# An antibody Fv against a PDZ domain-containing protein from Acidobacteriota

Target (residues written without a prefix): MPSYADSSDGLKLDGVREGSPAEKAGLKAGDKVVKLAGRDVRNVYDYTQALSEMKAGQEYEVEVLRDGQRLTFKITPAVRK

Starting Fv (heavy chain H: and light chain L:, each numbered sequentially): VH: QVQLVQSGAEVKKPGSSVKVSCKASGGSISDLRISWVRQAPGQGLEWMGWIIAILGDDNYAQKFQGRVIITADESSNTAYMELNSLKSEDTAVYYCAKDMLTLDDLPRGLSFIGLSIWGQGTMVTVSS VL: DIVLTQTPLSLPVSLGDQASISCRSSQSVVDSDGINYLHWYLQKPGQSPKLLIYKASNRYSGVPDRFSGSGSGTDFTLKISRVEAEDLGVYFCSQSLGDSSITFGAGTKLELK

Nothing here was measured: all structures and outcomes are computed predictions.

## Trial 1: H:Thr102 to Ser

H:Thr102, in CDR-H3, lay against Gly15 in a target loop. The complex bearing Ser was predicted to be looser than with the starting design, which remained the incumbent. The variant could not be placed reliably. Serine lacks threonine's methyl group, so it may have covered the loop less well.

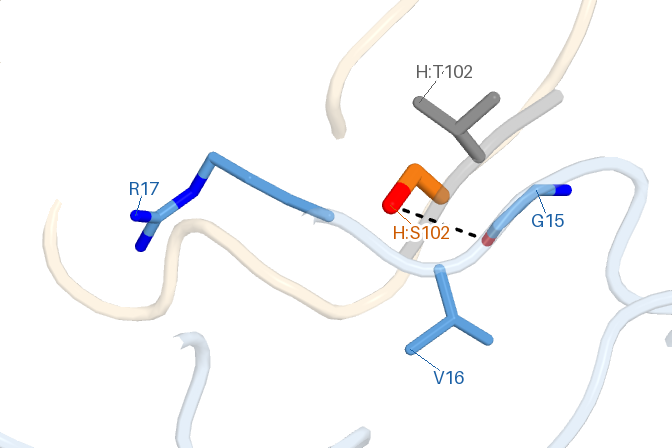
H:Thr102 to Ser beside Gly15, Val16 and Arg17, with the old side chain gray, the new one orange and target residues blue. Dashes in these pictures mark polar contacts in a single prediction; the text follows the consensus of the predictions, so the two can differ.

## Trial 2: L:Tyr60 to Ala

L:Tyr60, in CDR-L2, had no consistent contact with the target. With Ala present, the binder's hold was expected to stay about the same, and the incumbent stood. The ring seemed dispensable, although the variant's binding position was uncertain.

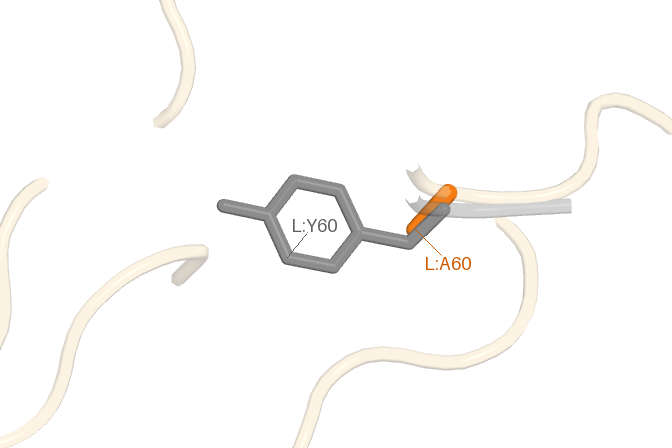
L:Tyr60 to Ala, with no target residue near enough to draw.

## Trial 3: H:Asp31 to Asn

H:Asp31, in CDR-H1, grazed Ser7, Ser8, Asn43 and Val44. The Asn variant was predicted to be about as able to bind, and was not kept. Asn rested on Asn43 and hydrogen-bonded to the Val44 backbone. Such a bond may do little more than replace one to water.

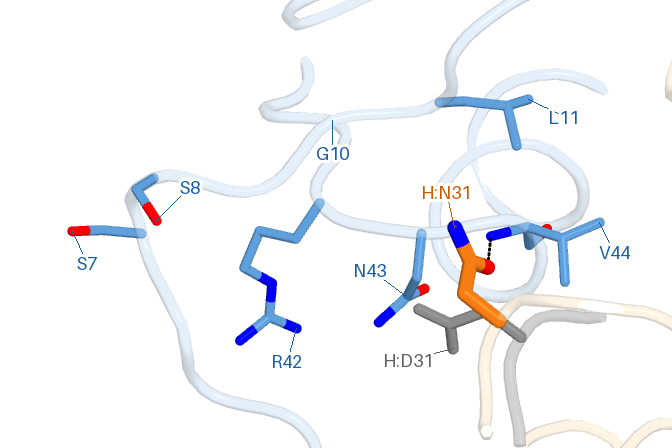
H:Asp31 to Asn near Ser7, Ser8, Asn43 and Val44.

## Trial 4: H:Ser28 to Tyr, H:Asp31 to Lys, H:Pro107 to Ser, L:Ser32 to Arg

H:Pro107 in CDR-H3 sat against the helix residue Leu51. H:Ser28 brushed Ser7, H:Asp31 made its light contacts, and L:Ser32 had no lasting partner. The modelled complex was looser than with the incumbent, and the set was dropped. No dependable pose emerged. Losing proline's rigidity or adding positive charge could have hurt, but these effects were inseparable.

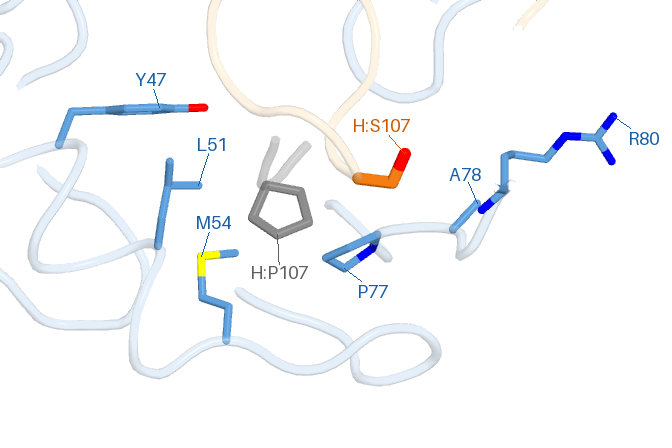
H:Pro107 to Ser near Tyr47, Leu51 and Met54, with the variant laid onto the earlier design's pose.

## Trial 5: H:Pro107 to Arg

Here the proline against Leu51 was replaced alone. With Arg present, the hold was predicted to loosen, so the incumbent stayed. The pose was again unresolved. A flexible, charged residue probably suited this nonpolar surface poorly, or failed to preserve the bend of CDR-H3.

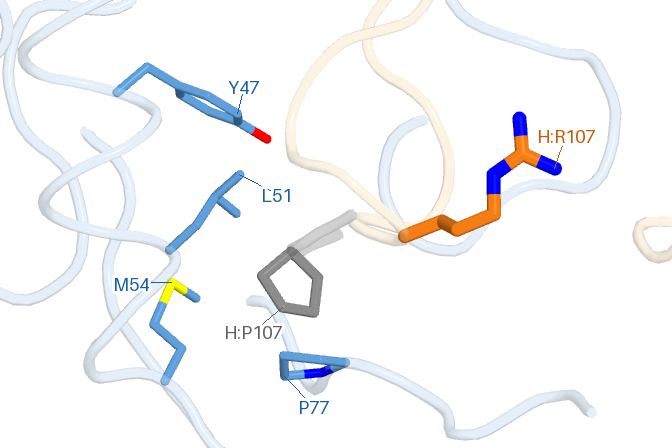
H:Pro107 to Arg near Tyr47, Leu51, Met54 and Pro77, overlaid on the earlier design's pose.

## Trial 6: H:Phe112 to Trp

H:Phe112, late in CDR-H3, did not consistently reach the target. The Trp variant was predicted to be better able to bind and became the incumbent. Trp packed against Val44 in the target's helix, suggesting that the larger ring spanned a gap to nonpolar surface.

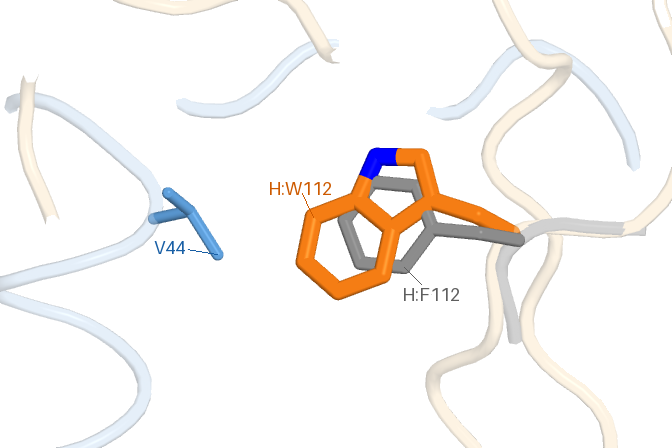
H:Phe112 to Trp beside Val44.

## Trial 7: H:Ile52 to Phe, H:Met100 to Pro, H:Trp112 to Phe, L:Gly98 to Gln

H:Met100 lay on Asp14 and H:Trp112 on Val44, while H:Ile52 and L:Gly98 had no regular partners. The computed complex was much looser, and the incumbent was retained. The variant had no trustworthy pose. Reversing the Trp replacement probably contributed, and proline may have distorted the backbone next to H:Leu101, which hydrogen-bonded to Asp14 and Gly15.

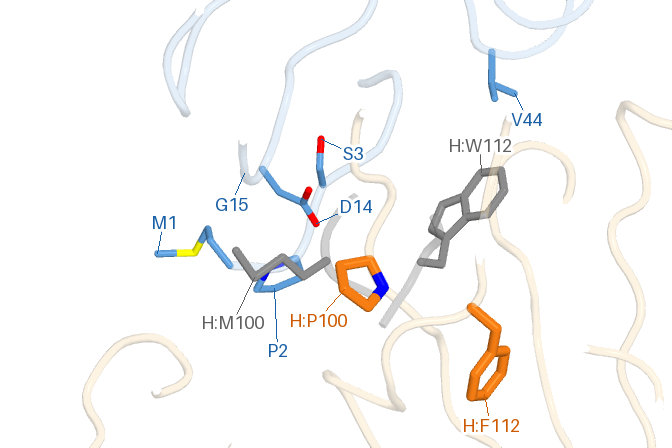
H:Met100 to Pro and H:Trp112 to Phe, with Asp14, Gly15 and Val44.

## Trial 8: H:Leu106 to Met

H:Leu106 nestled against Ala22, Leu27 and Ile75. With Met present, the predicted hold was essentially unchanged, and Leu stayed. Met kept those neighbors and also reached Val62. The patch apparently accepted either nonpolar chain without rewarding extra reach.

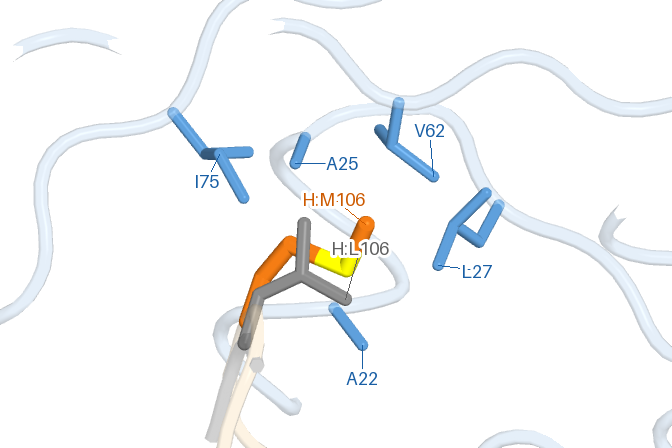
H:Leu106 to Met among Ala22, Leu27, Val62 and Ile75.

## Trial 9: H:Ile52 to Met, H:Asp104 to Glu, H:Arg108 to Lys, L:Ile35 to Ser

H:Asp104 formed a salt bridge with Arg17 and backbone hydrogen bonds involving Ser20 and Ala22. H:Arg108 lay on Leu51 and bonded to the Ala78 backbone. L:Ile35 skimmed Arg17, and H:Ile52 had no stable contact. The variant was predicted to be far less able to bind and was discarded.

Glu kept only the salt bridge, Lys disengaged, and Ser still skimmed Arg17. Met reached Val44, but H:Trp112 left it. H:Leu106 gained Leu51 and Pro77, while H:Pro107 lost Leu51. Together, replacements that preserved charge seem to have disturbed the loop's fit.

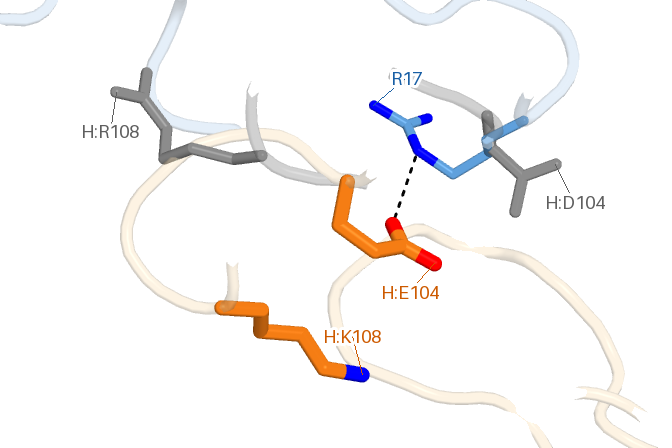
H:Asp104 to Glu and H:Arg108 to Lys with Arg17, the old binder laid onto the new pose.

## Trial 10: H:Thr102 to Phe

H:Thr102 still rested on Gly15. The complex bearing Phe was predicted to be much tighter, and this variant became the incumbent. The ring spread across Asp14, Gly15 and Val16. H:Leu103 gained Tyr47 and H:Leu106 gained Pro77, although H:Asp104 lost its bond to Ser20 and H:Pro107 left Leu51.

Glycine leaves its backbone exposed, offering a flat surface for a ring. Better coverage there would explain the predicted order of Phe above Thr above Ser.

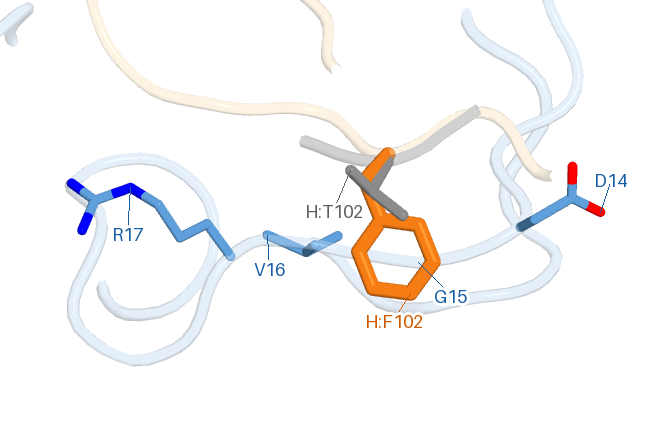
H:Thr102 to Phe beside Asp14, Gly15, Val16 and Arg17.

## Trial 11: H:Ile52 to Leu, H:Asp105 to Ser, H:Leu106 to Pro, L:Asp33 to Glu

H:Asp105 was salt-bridged to Arg17, which L:Asp33 only brushed. H:Leu106 now lay on Leu51 and Pro77, and H:Ile52 remained unengaged. With these replacements the hold was expected to loosen, so none was kept.

Ser touched Pro21 and gave up the salt bridge, while Glu formed its own with Arg17. Pro retained Leu51 and Pro77, the new Leu found no partner, and H:Ile54 gained Val44. These contacts did not clearly explain the decline.

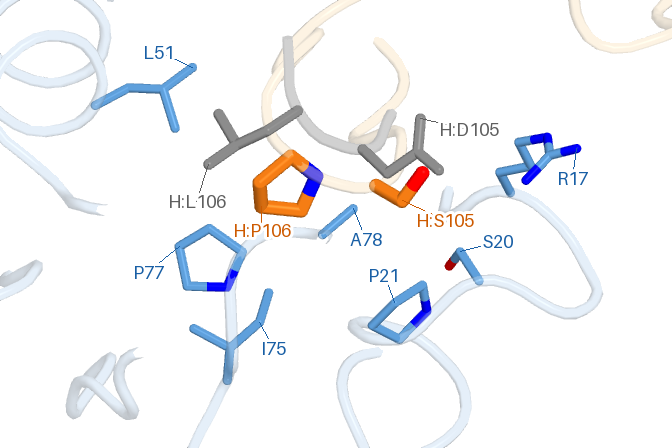
H:Leu106 to Pro and H:Asp105 to Ser near Arg17, Pro21, Leu51 and Pro77.

## Trial 12: H:Leu55 to Ser, H:Phe102 to Arg, H:Asp105 to Gln, H:Pro107 to Tyr

H:Leu55 in CDR-H2 covered Val44 and Tyr45, H:Phe102 covered Asp14 through Val16, and H:Asp105 paired with Arg17. H:Pro107 no longer had a firm contact. The variant was predicted to be much less able to bind and was set aside. Its placement was unreliable. Removing nonpolar packing and an acid together was a plausible cause, with no single replacement identifiable as responsible.

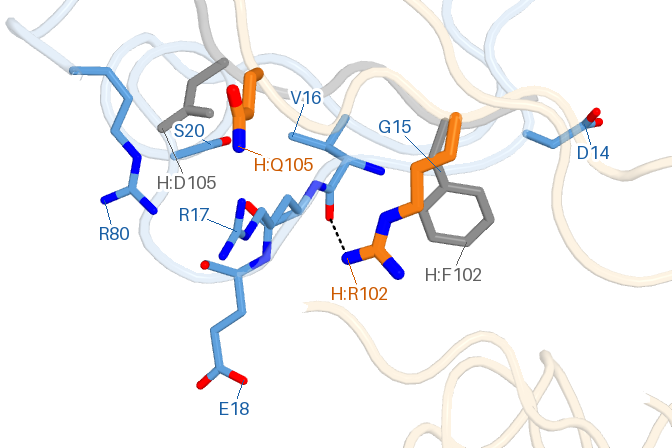
H:Phe102 to Arg and H:Asp105 to Gln near Asp14, Gly15, Val16 and Arg17.

## Trial 13: H:Asp99 to Glu, H:Leu101 to Asn, H:Phe102 to Arg, H:Leu103 to Pro

H:Leu101 touched Leu11 and bonded through its backbone to Asp14 and Gly15. H:Leu103 touched Leu13, Val16, Ala22 and Tyr47, with backbone bonds to Gly15 and Arg17. H:Phe102 lay across the target loop, and H:Asp99 grazed Asp14. The modelled complex was far looser, leaving the incumbent in place.

Asn kept the backbone bonds and added a bond to Asp14 but lost Leu11. Pro, which has no amide hydrogen, lost the backbone bonds and Tyr47. Arg brought positive charge close to Arg17. Glu still grazed Asp14, and H:Arg108 gained Arg80. Broken backbone pairing, lost packing and repulsion could all have contributed.

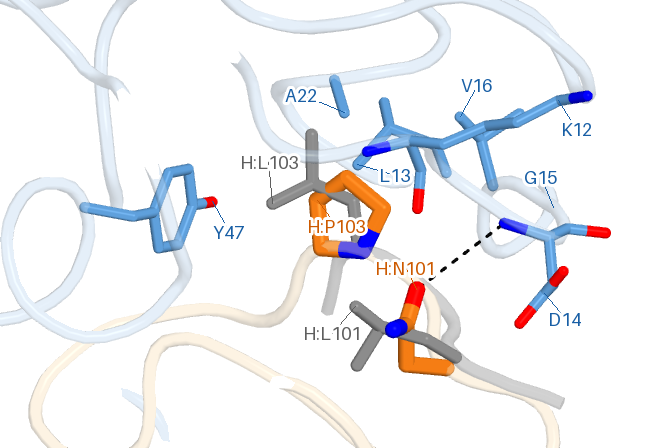
H:Leu103 to Pro and H:Leu101 to Asn near Leu13, Asp14, Gly15, Val16 and Ala22.

## Trial 14: H:Asp31 to Glu

H:Asp31 now rested on Asn43. With Glu present, the computed hold was about the same, and Asp was retained. Glu also rested on Asn43, while H:Asp105 and L:Asp33 gained salt bridges to Arg80 without evident benefit. As with Asn, this position seemed tolerant of similar polar residues.

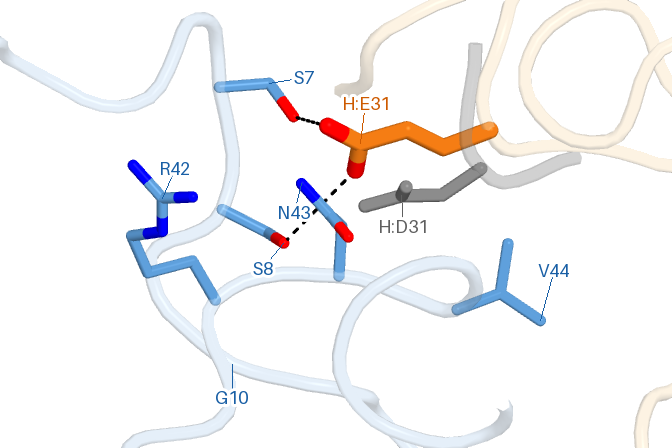
H:Asp31 to Glu near Arg42, Asn43 and Val44.

## Trial 15: L:Ser32 to Asn

L:Ser32, in CDR-L1, had no persistent target contact. The Asn variant was expected to be about as able to bind and was not adopted. Asn merely brushed the terminal Lys81, probably too lightly to matter.

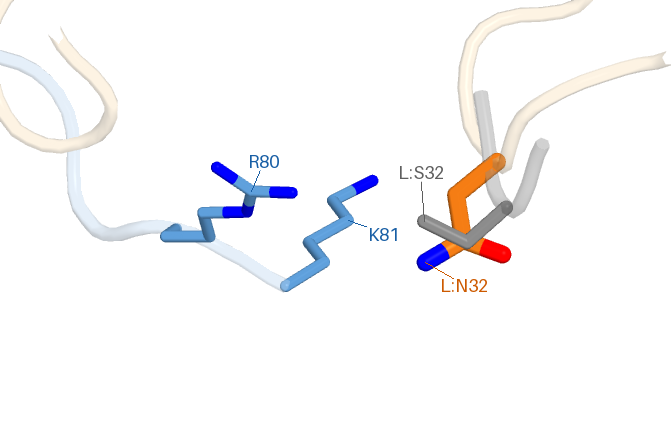
L:Ser32 to Asn near Arg80 and Lys81.

## Trial 16: H:Leu106 to Phe, H:Gly109 to Asn, H:Leu110 to Met, L:Ser32 to Gly

H:Leu106 lay on Leu51 and Pro77, and H:Leu110 on Leu11 and Tyr47. H:Gly109 skimmed Tyr47 and Leu51, while L:Ser32 remained unengaged. The complex was predicted to be looser, and the incumbent stood.

Phe added Pro21, Met exchanged Leu11 for Val44, and neither Asn nor the new Gly engaged the target. Elsewhere, H:Asp105 paired with Arg80 and L:Asp33 settled on Arg17. Losing the Leu11 contact or glycine's backbone freedom may have outweighed these additions.

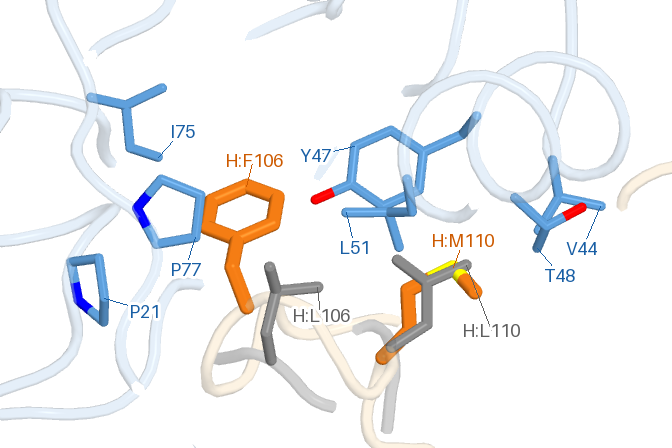
H:Leu106 to Phe and H:Leu110 to Met near Pro21, Val44, Tyr47, Leu51 and Pro77.

## Trial 17: H:Ser30 to Gly, H:Leu106 to Pro, H:Arg108 to Leu, L:Ile35 to Asp

H:Arg108 now sat near the like-charged Arg17, which L:Ile35 touched only lightly. H:Leu106 lay on Leu51 and Pro77, and H:Ser30 had no steady partner. With these replacements the hold was predicted to tighten, and the variant became the incumbent.

The new Leu packed against Met54, Ile75 and Pro77, and its backbone bonded to Tyr47. Asp formed a salt bridge with Arg17, Pro moved to Ala78, and Gly stayed unengaged. Trading repulsion for attraction while covering nonpolar surface was a likely explanation, though no replacement was tested alone. The same Pro had appeared in the unfavorable set of trial 11, so its own effect remained unclear.

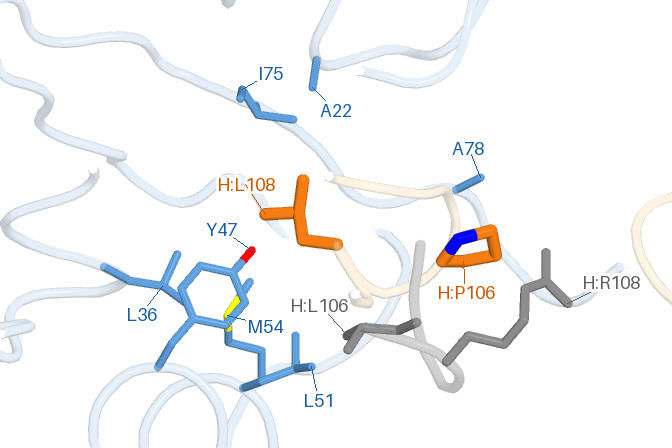
H:Arg108 to Leu and H:Leu106 to Pro near Tyr47, Met54, Ile75 and Ala78, with the old binder laid onto the new pose.

## The final design

The best design combined the replacements of trials 6, 10 and 17. It had a confidently modelled interface and was predicted to bind far better than the start.

Final Fv: VH: QVQLVQSGAEVKKPGSSVKVSCKASGGSIGDLRISWVRQAPGQGLEWMGWIIAILGDDNYAQKFQGRVIITADESSNTAYMELNSLKSEDTAVYYCAKDMLFLDDPPLGLSWIGLSIWGQGTMVTVSS VL: DIVLTQTPLSLPVSLGDQASISCRSSQSVVDSDGDNYLHWYLQKPGQSPKLLIYKASNRYSGVPDRFSGSGSGTDFTLKISRVEAEDLGVYFCSQSLGDSSITFGAGTKLELK

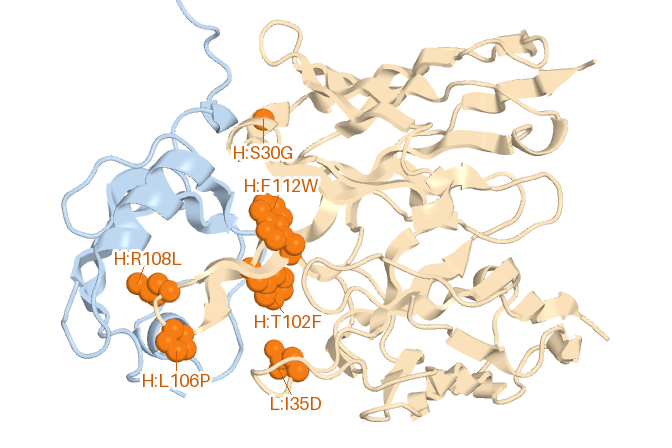
The final complex, with the target pale blue, the binder pale orange and side chains that differ from the start as orange spheres.

## What this target wants from a binder

The predictions favored an interface carried by CDR-H3, with the backbones of H:Leu101 and H:Leu103 bonded to Asp14, Gly15 and Arg17 and their side chains against Leu11 and Leu13. Between them, an aromatic ring at H:102 gave the largest predicted gain from a single replacement.

Nonpolar side chains were also favored at H:108 against Met54, Ile75 and Pro77, at H:110 against Leu11 and Tyr47, and at H:54 and H:55 against Tyr45. Trp at H:112 helped when introduced, although its Val44 contact was not evident in the final model. The preferred charge pattern placed acids at H:104, L:33 and L:35 around Arg17, with H:Lys98 opposite Asp14.

Taken alone, Ser at H:102 and Arg at H:107 were disfavored. The combined trials also cautioned, less conclusively, against proline at H:100 or H:103, positive charge near Arg17, and polar substitutes for the contacting leucines. Extra peripheral contacts brought little predicted benefit.